Researcher: The target is a Lon N-terminal domain-containing protein from Photobacterium: MTKIALLPHTNHLMPNGRMEITLIEPRHLRMMKDALSEKRRFALCMLNEEQKHAEIKQLPAIATLVRILDFNQTEEGFISLIVEGEHCVKLTAVYHEFDGLFSADVTPLLKWPTQPTDTTTVQLADRLEAYFSSNPDKKAYYDDFPYDDICWVSLRWIEIMPIEVHYKQLLMAQDSPKLTIRFLLKLFENT

The starting binder is: MRFRFRNRREFERLRDELKREYGQVHADFLEFLYRNFGDDEELFDELFEQMLEYPDYFFVDVRD

The predicted pose of the binder on its target:
């Protein structure tokens, strides 16, 4: 059982995903320093948008372990991180630390093995390529785009899809992308 | 067959029973499944079974 720090966030991060986060509060700067010094890692916890200003009494049971790729100081004096999701973890207990930083006992979840995109799933890859073309700021975080790996593609769609956190939790709990692929294909058929 | 309701009224009865037993989050998820996956019985049943079997994958209380 491993203990890590937690950062609740309304932008959602999946394995191999990349995003920018801004750290403002001293407790989160402490979290970052611990991660950079390899004392303790942290994970991102999903929040629905309406929760971002509310007192947090529960957290989603699945979080994404973070690797810091880069950091910079903003003009306001805050810290901006570029992060990458490694693997998911299941939270077994969640605590407040002395300064209000969340921490948890966790167990790792298996990463989905790579799986080729094929004729039945290529729509998801094509739509994702169009999404990145329309969103150059998000595209810029990535070095490559393995559209030939439907696992990578599906995880990007879980990040992007405007669905409730508990639906994302259900999909992330699976040991393969099979259910997620069917879920996404059905949703795109209905739009 | 696991897909057991034939119309909206029968579905609403199941949804309301689910709300009483498990709560609003589960009822809302069942509503989402009905609206989006109601014509795919196998997918609906799989998603529904996952929702019921793994409730501890949704949320963890923050300890005091």
């Amino acid at each position: 059982m491993t203990k890590i720090a937690l950062l609740p966030h309304t932008n959602h991060l999946m394995p191999n995903g990349r995003m920018e986060i801004t750290l403002i509060e001293p407790r989160h700067l402490r979290m970052m320093k611990d991660a950079l010094s390899e004392k303790r890692r942290f994970a991102l916890c999903m929040l629905n948008e309406e929760q971002k200003h509310a007192e947090i009494k529960q957290l989603p049971a699945i979080a994404t372990l973070v690797r810091i790729l880069d950091f910079n100081q903003t003009e306001e004096g805050f810290i901006s991180l570029i992060v990458e999701g490694e693997h998911c973890v299941k939270l077994t207990a969640v605590y407040h630390e002395f300064d209000g930083l969340f921490s948890a006992d966790v167990t790792p979840l298996l990463k989905w093995p790579t799986q080729p995109t094929d004729t039945t799933t290529v729509q998801l890859a094509d739509r994702l390529e169009a999404y990145f073309s329309s969103n150059p700021d998000k595209k810029a975080y990535y070095d490559d785009f393995p559209y030939d790996d439907i696992c990578w593609v599906s995880l990007r769609w879980i990040e992007i899809m405007p669905i409730e956190v508990h639906y994302k939790q259900l999909l992330m709990a699976q040991d393969s992308p099979k259910l997620t692929i069917r879920f996404l294909l059905k949703l795109f058929e209905n739009t | 067959m696991r897909f057991r309701f034939r119309n909206r009224r029968e579905f609403e009865r199941l949804r309301d029973e689910l709300k009483r037993e498990y709560g609003q989050v589960h009822a809302d998820f069942l509503e989402f499944l009905y609206r989006n996956f109601g014509d795919d019985e196998e997918l609906f049943d799989e998603l529904f079974e996952q929702m019921l079997e793994y409730p501890d994958y949704f949320f963890v209380d923050v300890r005091d």

Modeller: Every structure and binding effect here is computed, not measured.

Researcher: The first mutant is Asp39→Glu + Arg63→Val. The binder's Asp39 forms a salt bridge with target Lys186, while its Arg63 pairs backbones with target Val94 and touches Tyr95. Would I regret ordering it?

Modeller: Probably; predicted binding gets worse. Val63 keeps those contacts, but Glu39 finds no steady partner, so the lost bridge may matter. The starting design remains our template, the best so far.

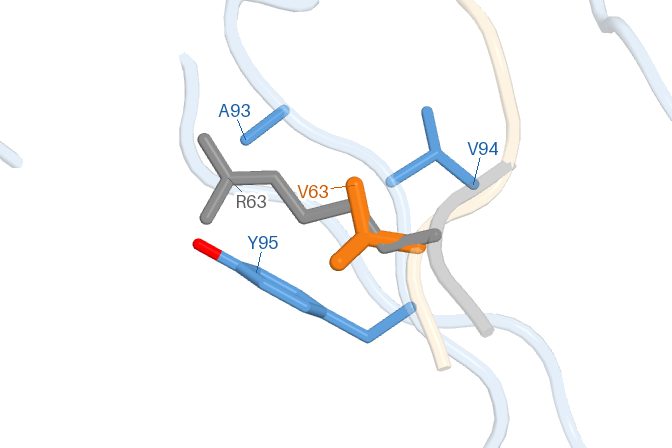
Arg63→Val is shown with the old side chain gray, the new one orange, and target Ala93, Val94 and Tyr95 blue. In every panel, a dashed line is a polar contact in that particular model; the text counts only contacts that most of the models share.

Researcher: Phe58, in the binder's tail, lies against target His166, Gln169 and Leu170. True or false: Asp39→Asn + Phe58→Met would cost some binding.

Modeller: True, the prediction is weaker. Asn39 reduces the salt bridge to a hydrogen bond, and Met58 misses target Leu170. Either could be responsible.

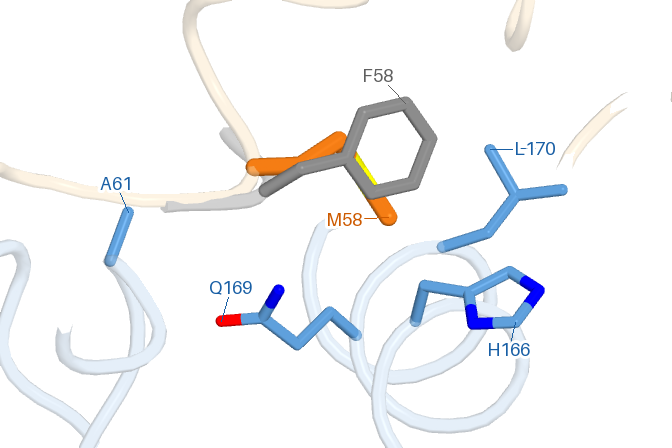
Phe58→Met is shown beside target His166, Gln169 and Leu170.

Researcher: Also in the tail, Tyr57 touches target Lys90, and Val62 meets target Lys57, Val94, His96 and Phe102. Does Tyr57→Phe + Phe58→Ile + Val62→Leu bind less tightly than the template?

Modeller: Yes, as modelled. The pose shifts: Ile58 takes over binder Val60's backbone pairing with target Leu59, and Leu62 reaches only His96. The tail seems to slip out of register.

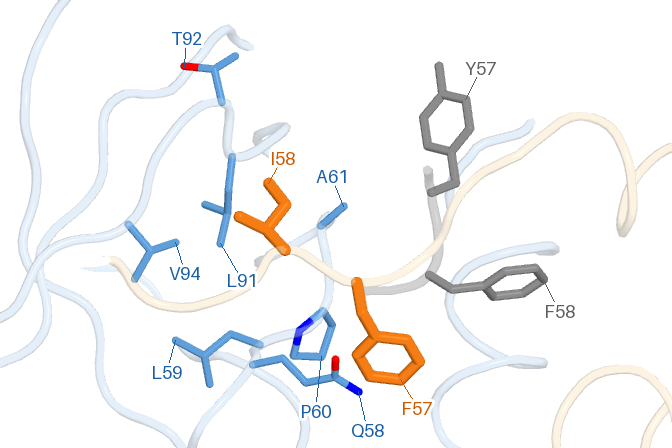
Tyr57→Phe + Phe58→Ile is shown near target Gln58, Leu59 and Pro60, with the old binder overlaid on the new pose.

Researcher: Phe32, in the binder's second helix, rests on target Tyr167 and Phe183. Would I regret Phe32→Met?

Modeller: Probably; computed binding drops. Met32 keeps only Phe183, suggesting that a ring spans the two target aromatics better.

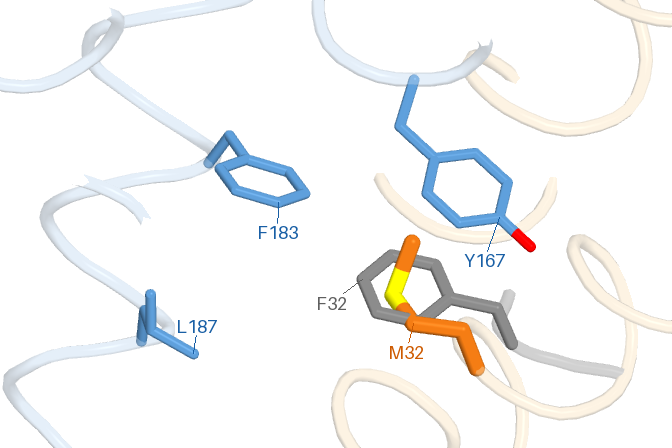
Phe32→Met is shown with target Tyr167, Phe183 and Leu187.

Researcher: Besides its side-chain packing, binder Val62 pairs backbones with target Lys57. True or false: Val62→Trp would cost binding.

Modeller: False; it gains predicted binding and becomes the template. Trp62 hydrogen-bonds to that backbone and touches target Leu59, Val94, Tyr95, His96 and Phe102. Its broad ring probably buries more surface, and binder Arg63 and Asp64 gain contacts too.

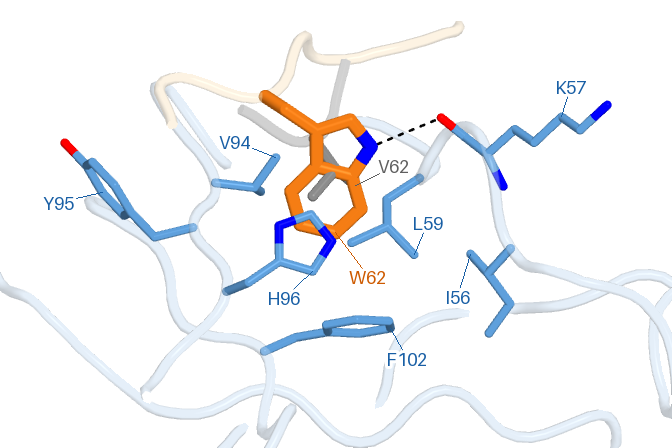
Val62→Trp is shown among target Leu59, Val94, Tyr95, His96 and Phe102.

Researcher: Trp62→Tyr puts a smaller ring at that same patch. True or false: it binds less tightly than the template.

Modeller: True, by prediction. The pose shifts, and Tyr62 lies against target Glu55, Ile56 and His96. Its polar tip may suit the hydrophobic patch poorly.

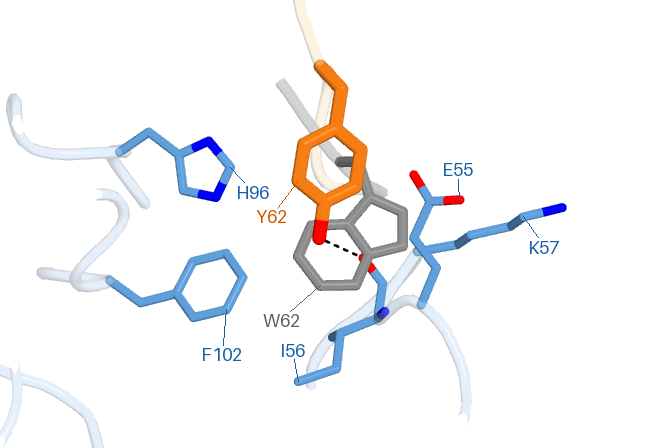
Trp62→Tyr is shown near target Glu55, Ile56 and His96, with the old binder overlaid on the new pose.

Researcher: Binder Phe58 now touches target His166 and makes a backbone hydrogen bond to Gln169. Is Phe58→Leu something I'd regret ordering?

Modeller: Probably; modelled binding worsens. Leu58 keeps both contacts and adds backbone pairing with target Ala61, so the contacts don't explain the loss.

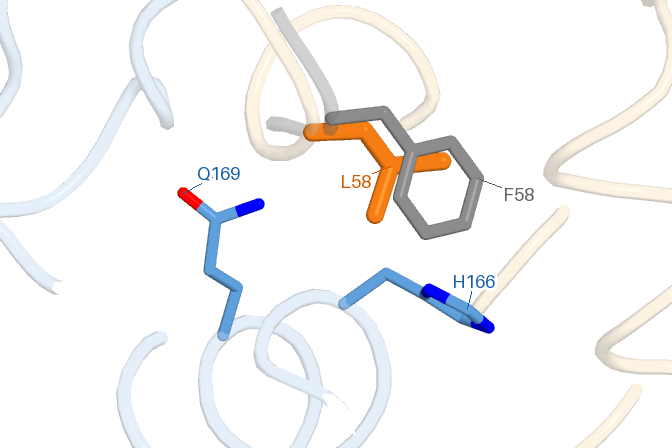
Phe58→Leu is shown beside target His166 and Gln169.

Researcher: Binder Tyr54 grazes target Gln174, Tyr57 touches target Ile62, Lys90 and Ala173, and Trp62 covers its patch. Would Tyr54→Lys + Tyr57→Ile + Trp62→Val cost binding?

Modeller: No, predicted binding improves, and all three enter the template. Lys54 reaches target Ala173, while Ile57 pairs backbones with target Ala61 and nestles against Gln169, Leu170 and Ala173. Val62 resumes its original contacts. Better anchoring of the tail may help, though no substitution can be credited alone.

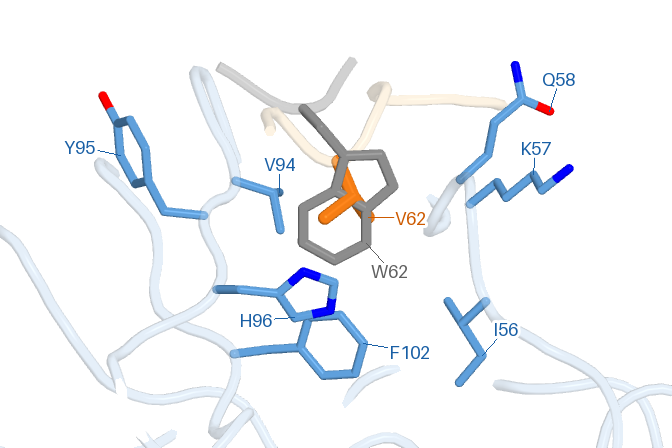
Trp62→Val is shown with target Lys57, Val94, His96 and Phe102.

Researcher: Phe37, in the binder's second helix, contacts target Phe183, Lys186 and Leu187. True or false: Phe37→Trp binds less tightly than the template.

Modeller: True, and the predicted loss is large. Trp37 touches the same residues, which leaves the drop unexplained, although the bigger ring may fit badly.

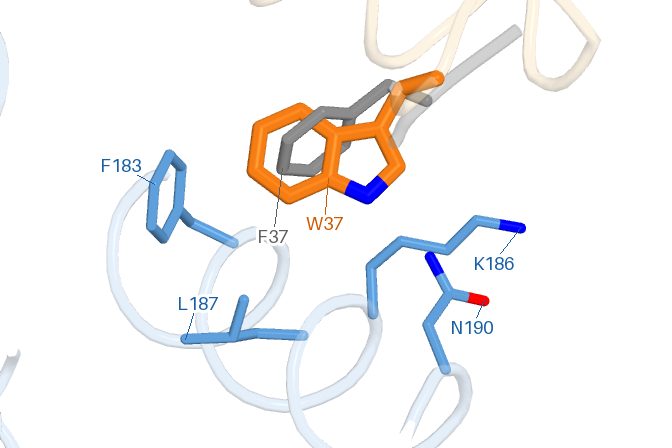
Phe37→Trp is shown against target Phe183, Lys186 and Leu187.

Researcher: Leu47, in the binder's third helix, sits on target Leu179 and Phe183, and the tail's Phe59 touches target Gln58. Would I regret Leu47→Val + Phe59→Asn?

Modeller: No, computed binding improves, making this the template. Both keep those partners, and Asn59 adds a hydrogen bond to target His166. The gain could reflect that bond or an easier fit for valine.

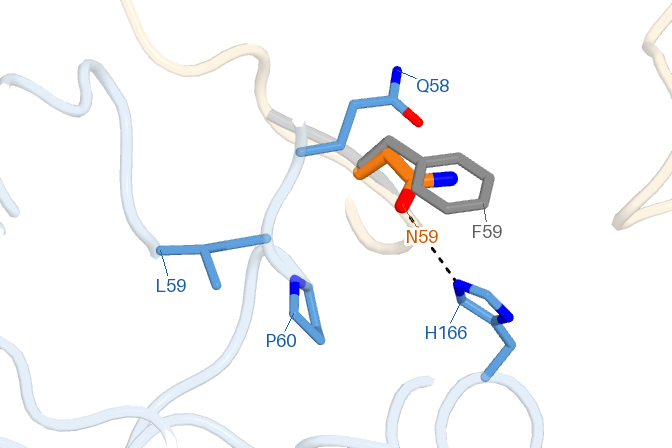
Phe59→Asn is shown near target Gln58, Pro60 and His166.

Researcher: True or false: reverting just Val47→Leu, over target Leu179 and Phe183, would cost binding.

Modeller: True, predicted binding falls, so valine stays. Leu47 touches the same pair, but binder Gln50 loses packing and Asn59 loses its hydrogen bond. The longer side chain may disturb how the helix settles.

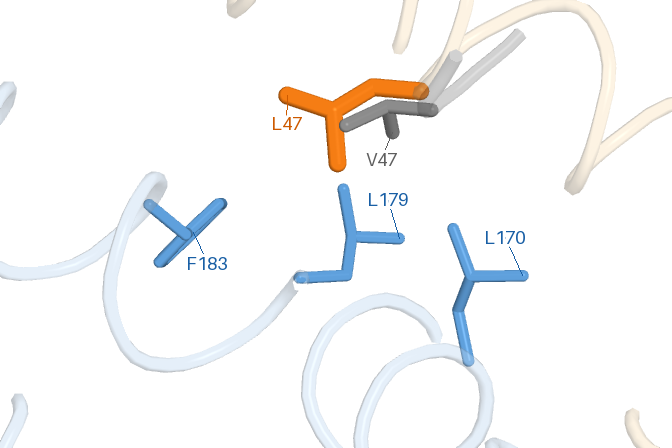
Val47→Leu is shown with target Leu170, Leu179 and Phe183.

Researcher: Phe37→Ile + Ile57→Phe + Val62→Trp changes residues touching target Leu187, Ala61 and Phe102, respectively. Does it bind less tightly than the template?

Modeller: Yes, in the prediction. Ile37 misses Leu187, and Phe57 loses target Leu170 and the Ala61 pairing. Trp62 recovers its earlier contacts, so the other two substitutions are likelier causes.

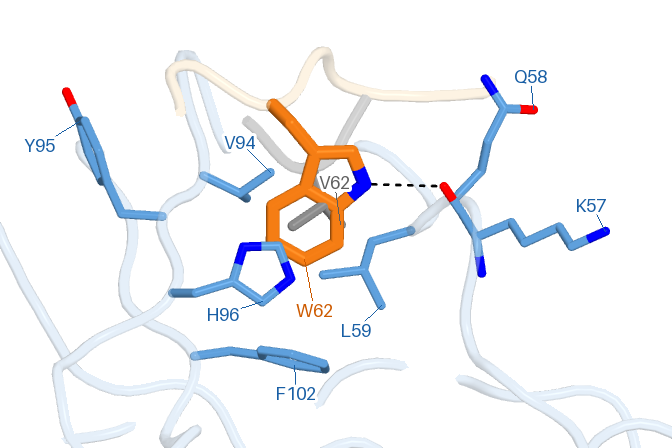
Val62→Trp is shown among target Leu59, Val94, His96 and Phe102.

Researcher: Binder Arg63 still pairs with target Val94 and leans on Tyr95. Would I regret ordering Arg63→Glu?

Modeller: Not really; expected binding is about the same, and the template stands. Glu63 keeps both contacts, suggesting that the backbone matters more than the charge here. That also points toward Asp39→Glu as the first mutant's problem.

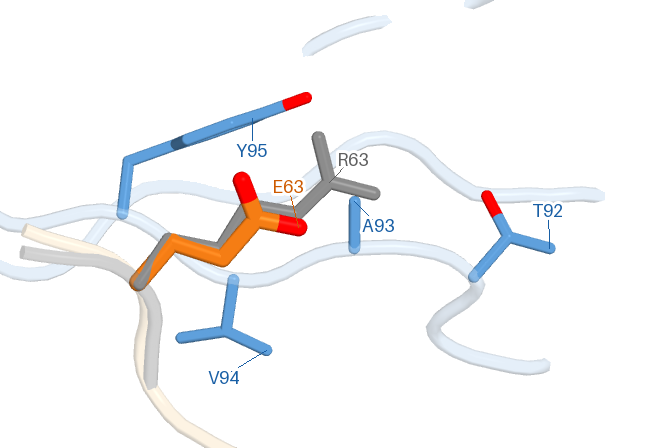
Arg63→Glu is shown beside target Val94 and Tyr95.

Researcher: Asp16, in the binder's first helix, has no stable target partner, while Asp61 hydrogen-bonds to target Gln58. True or false: Asp16→Glu + Asp61→Glu would cost binding.

Modeller: False; modelled binding is retained, with no change of template. Glu16 stays unengaged, Glu61 only brushes the target, and binder Asn59 loses its bond to target His166. Neither hydrogen bond appears essential.

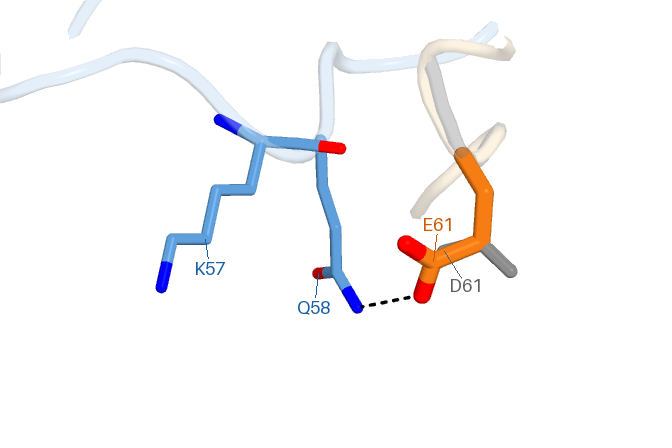
Asp61→Glu is shown near target Lys57 and Gln58.

Researcher: Gln24, in the binder's second helix, makes no lasting target contact, whereas Asn59 and Asp61 make those two bonds. Does Gln24→Glu + Asn59→Phe + Asp61→Glu bind less tightly?

Modeller: No, predicted binding is roughly equal, and the template is kept. Glu24 is unengaged, Glu61 bonds to target Gln58, and Phe59 gives up the His166 bond. This suggests Val47 mattered more than Asn59 in their joint gain.

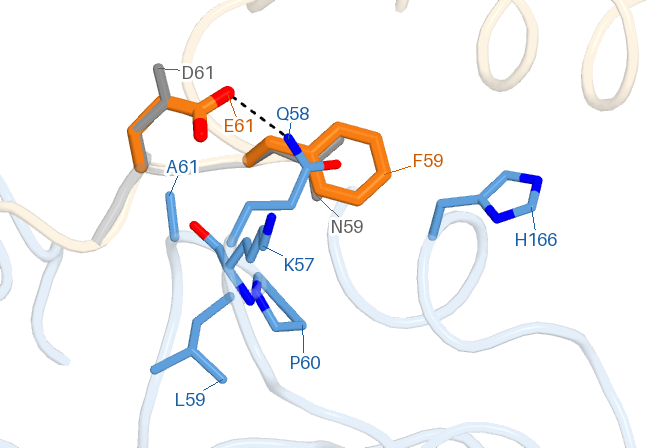
Asn59→Phe + Asp61→Glu is shown with target Gln58, Pro60 and His166.

Researcher: The binder's loop residue Asp40 skims target Arg182 and Lys186, while Glu46 and Val47 both touch target Leu179. Would I regret Asp40→Tyr + Glu46→Leu + Val47→Ala?

Modeller: Probably; predicted binding is far worse. The binder cannot be placed reliably, so there are no contacts to interpret. Alanine may be too small, but any of the three could contribute.

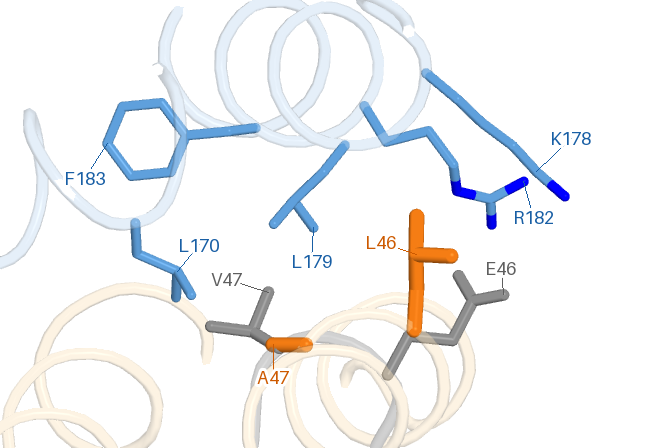
Glu46→Leu + Val47→Ala is shown near target Leu179, Arg182 and Phe183.

Researcher: Gln50, in the binder's third helix, touches target Leu170 and Leu179 and hydrogen-bonds to Gln174. Binder Asp56 forms a salt bridge with target Lys90. True or false: Gln50→Glu + Asp56→Asn would cost binding.

Modeller: True, computed binding weakens. Glu50 keeps the hydrogen bond, but neutral Asn56 loses the bridge. That loss, or placing a charge beside two leucines, could explain it.

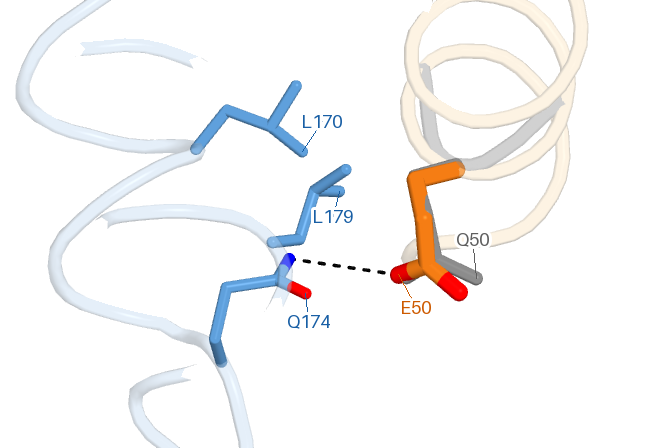
Gln50→Glu is shown with target Leu170, Gln174 and Leu179.

Researcher: In the binder's second helix, Val25 touches target His166, and Phe29 meets target Tyr167 and Leu170. Does Val25→Ala + Phe29→Met + Asp56→Glu, which also alters that bridging residue, bind less tightly?

Modeller: Yes, far less tightly by prediction. Ala25 hardly reaches His166, Met29 leaves Leu170, and Glu56 loses the bridge. Binder Val47 loses its packing too, so several anchors seem to loosen together.

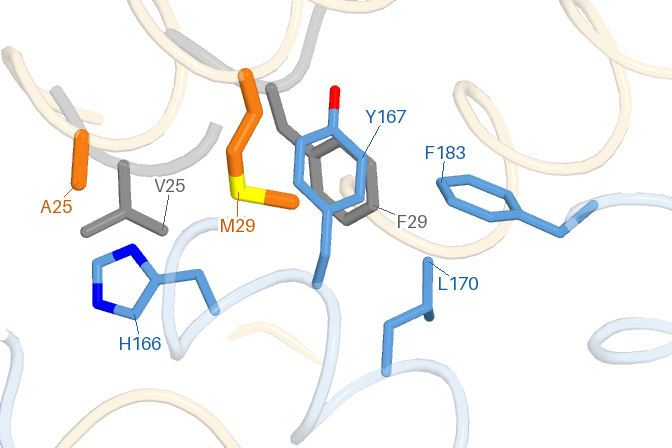
Val25→Ala + Phe29→Met is shown beside target His166, Tyr167 and Leu170.

Researcher: Which design comes out best?

Modeller: The template carrying Leu47→Val + Tyr54→Lys + Tyr57→Ile + Phe59→Asn. It is predicted to bind far better than the start, with a confidently modelled interface: MRFRFRNRREFERLRDELKREYGQVHADFLEFLYRNFGDDEELFDEVFEQMLEKPDIFNVDVRD

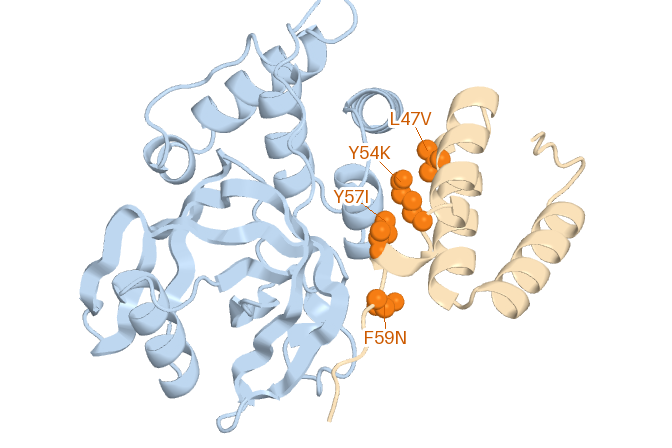
The final complex is shown with the target pale blue, the binder pale orange, and side chains that differ from the start as orange spheres.

Researcher: What does this target want from a binder?

Modeller: The predictions favor closely fitted hydrophobic side chains over target Tyr167, Leu170, Leu179, Phe183 and Leu187: phenylalanine at binder positions 32 and 37, and valine at 47. Combined substitutions less directly support keeping binder Val25, Phe29 and Gln50, along with Asp39 and Asp56 opposite target Lys186 and Lys90.

They also favor a tail whose backbone pairs with target Ala61, Leu59, Lys57 and Val94, through binder positions 57, 60, 62 and 63. The best design has isoleucine at 57, phenylalanine at 58 and valine at 60. Position 62 accepts valine or tryptophan, while 59, 61 and 63 appear more forgiving.

The predictions argue against tryptophan at binder position 37 above all, and against methionine at 32, leucine at 58, tyrosine at 62, and combinations that shift the tail's register or strip packing from the helices.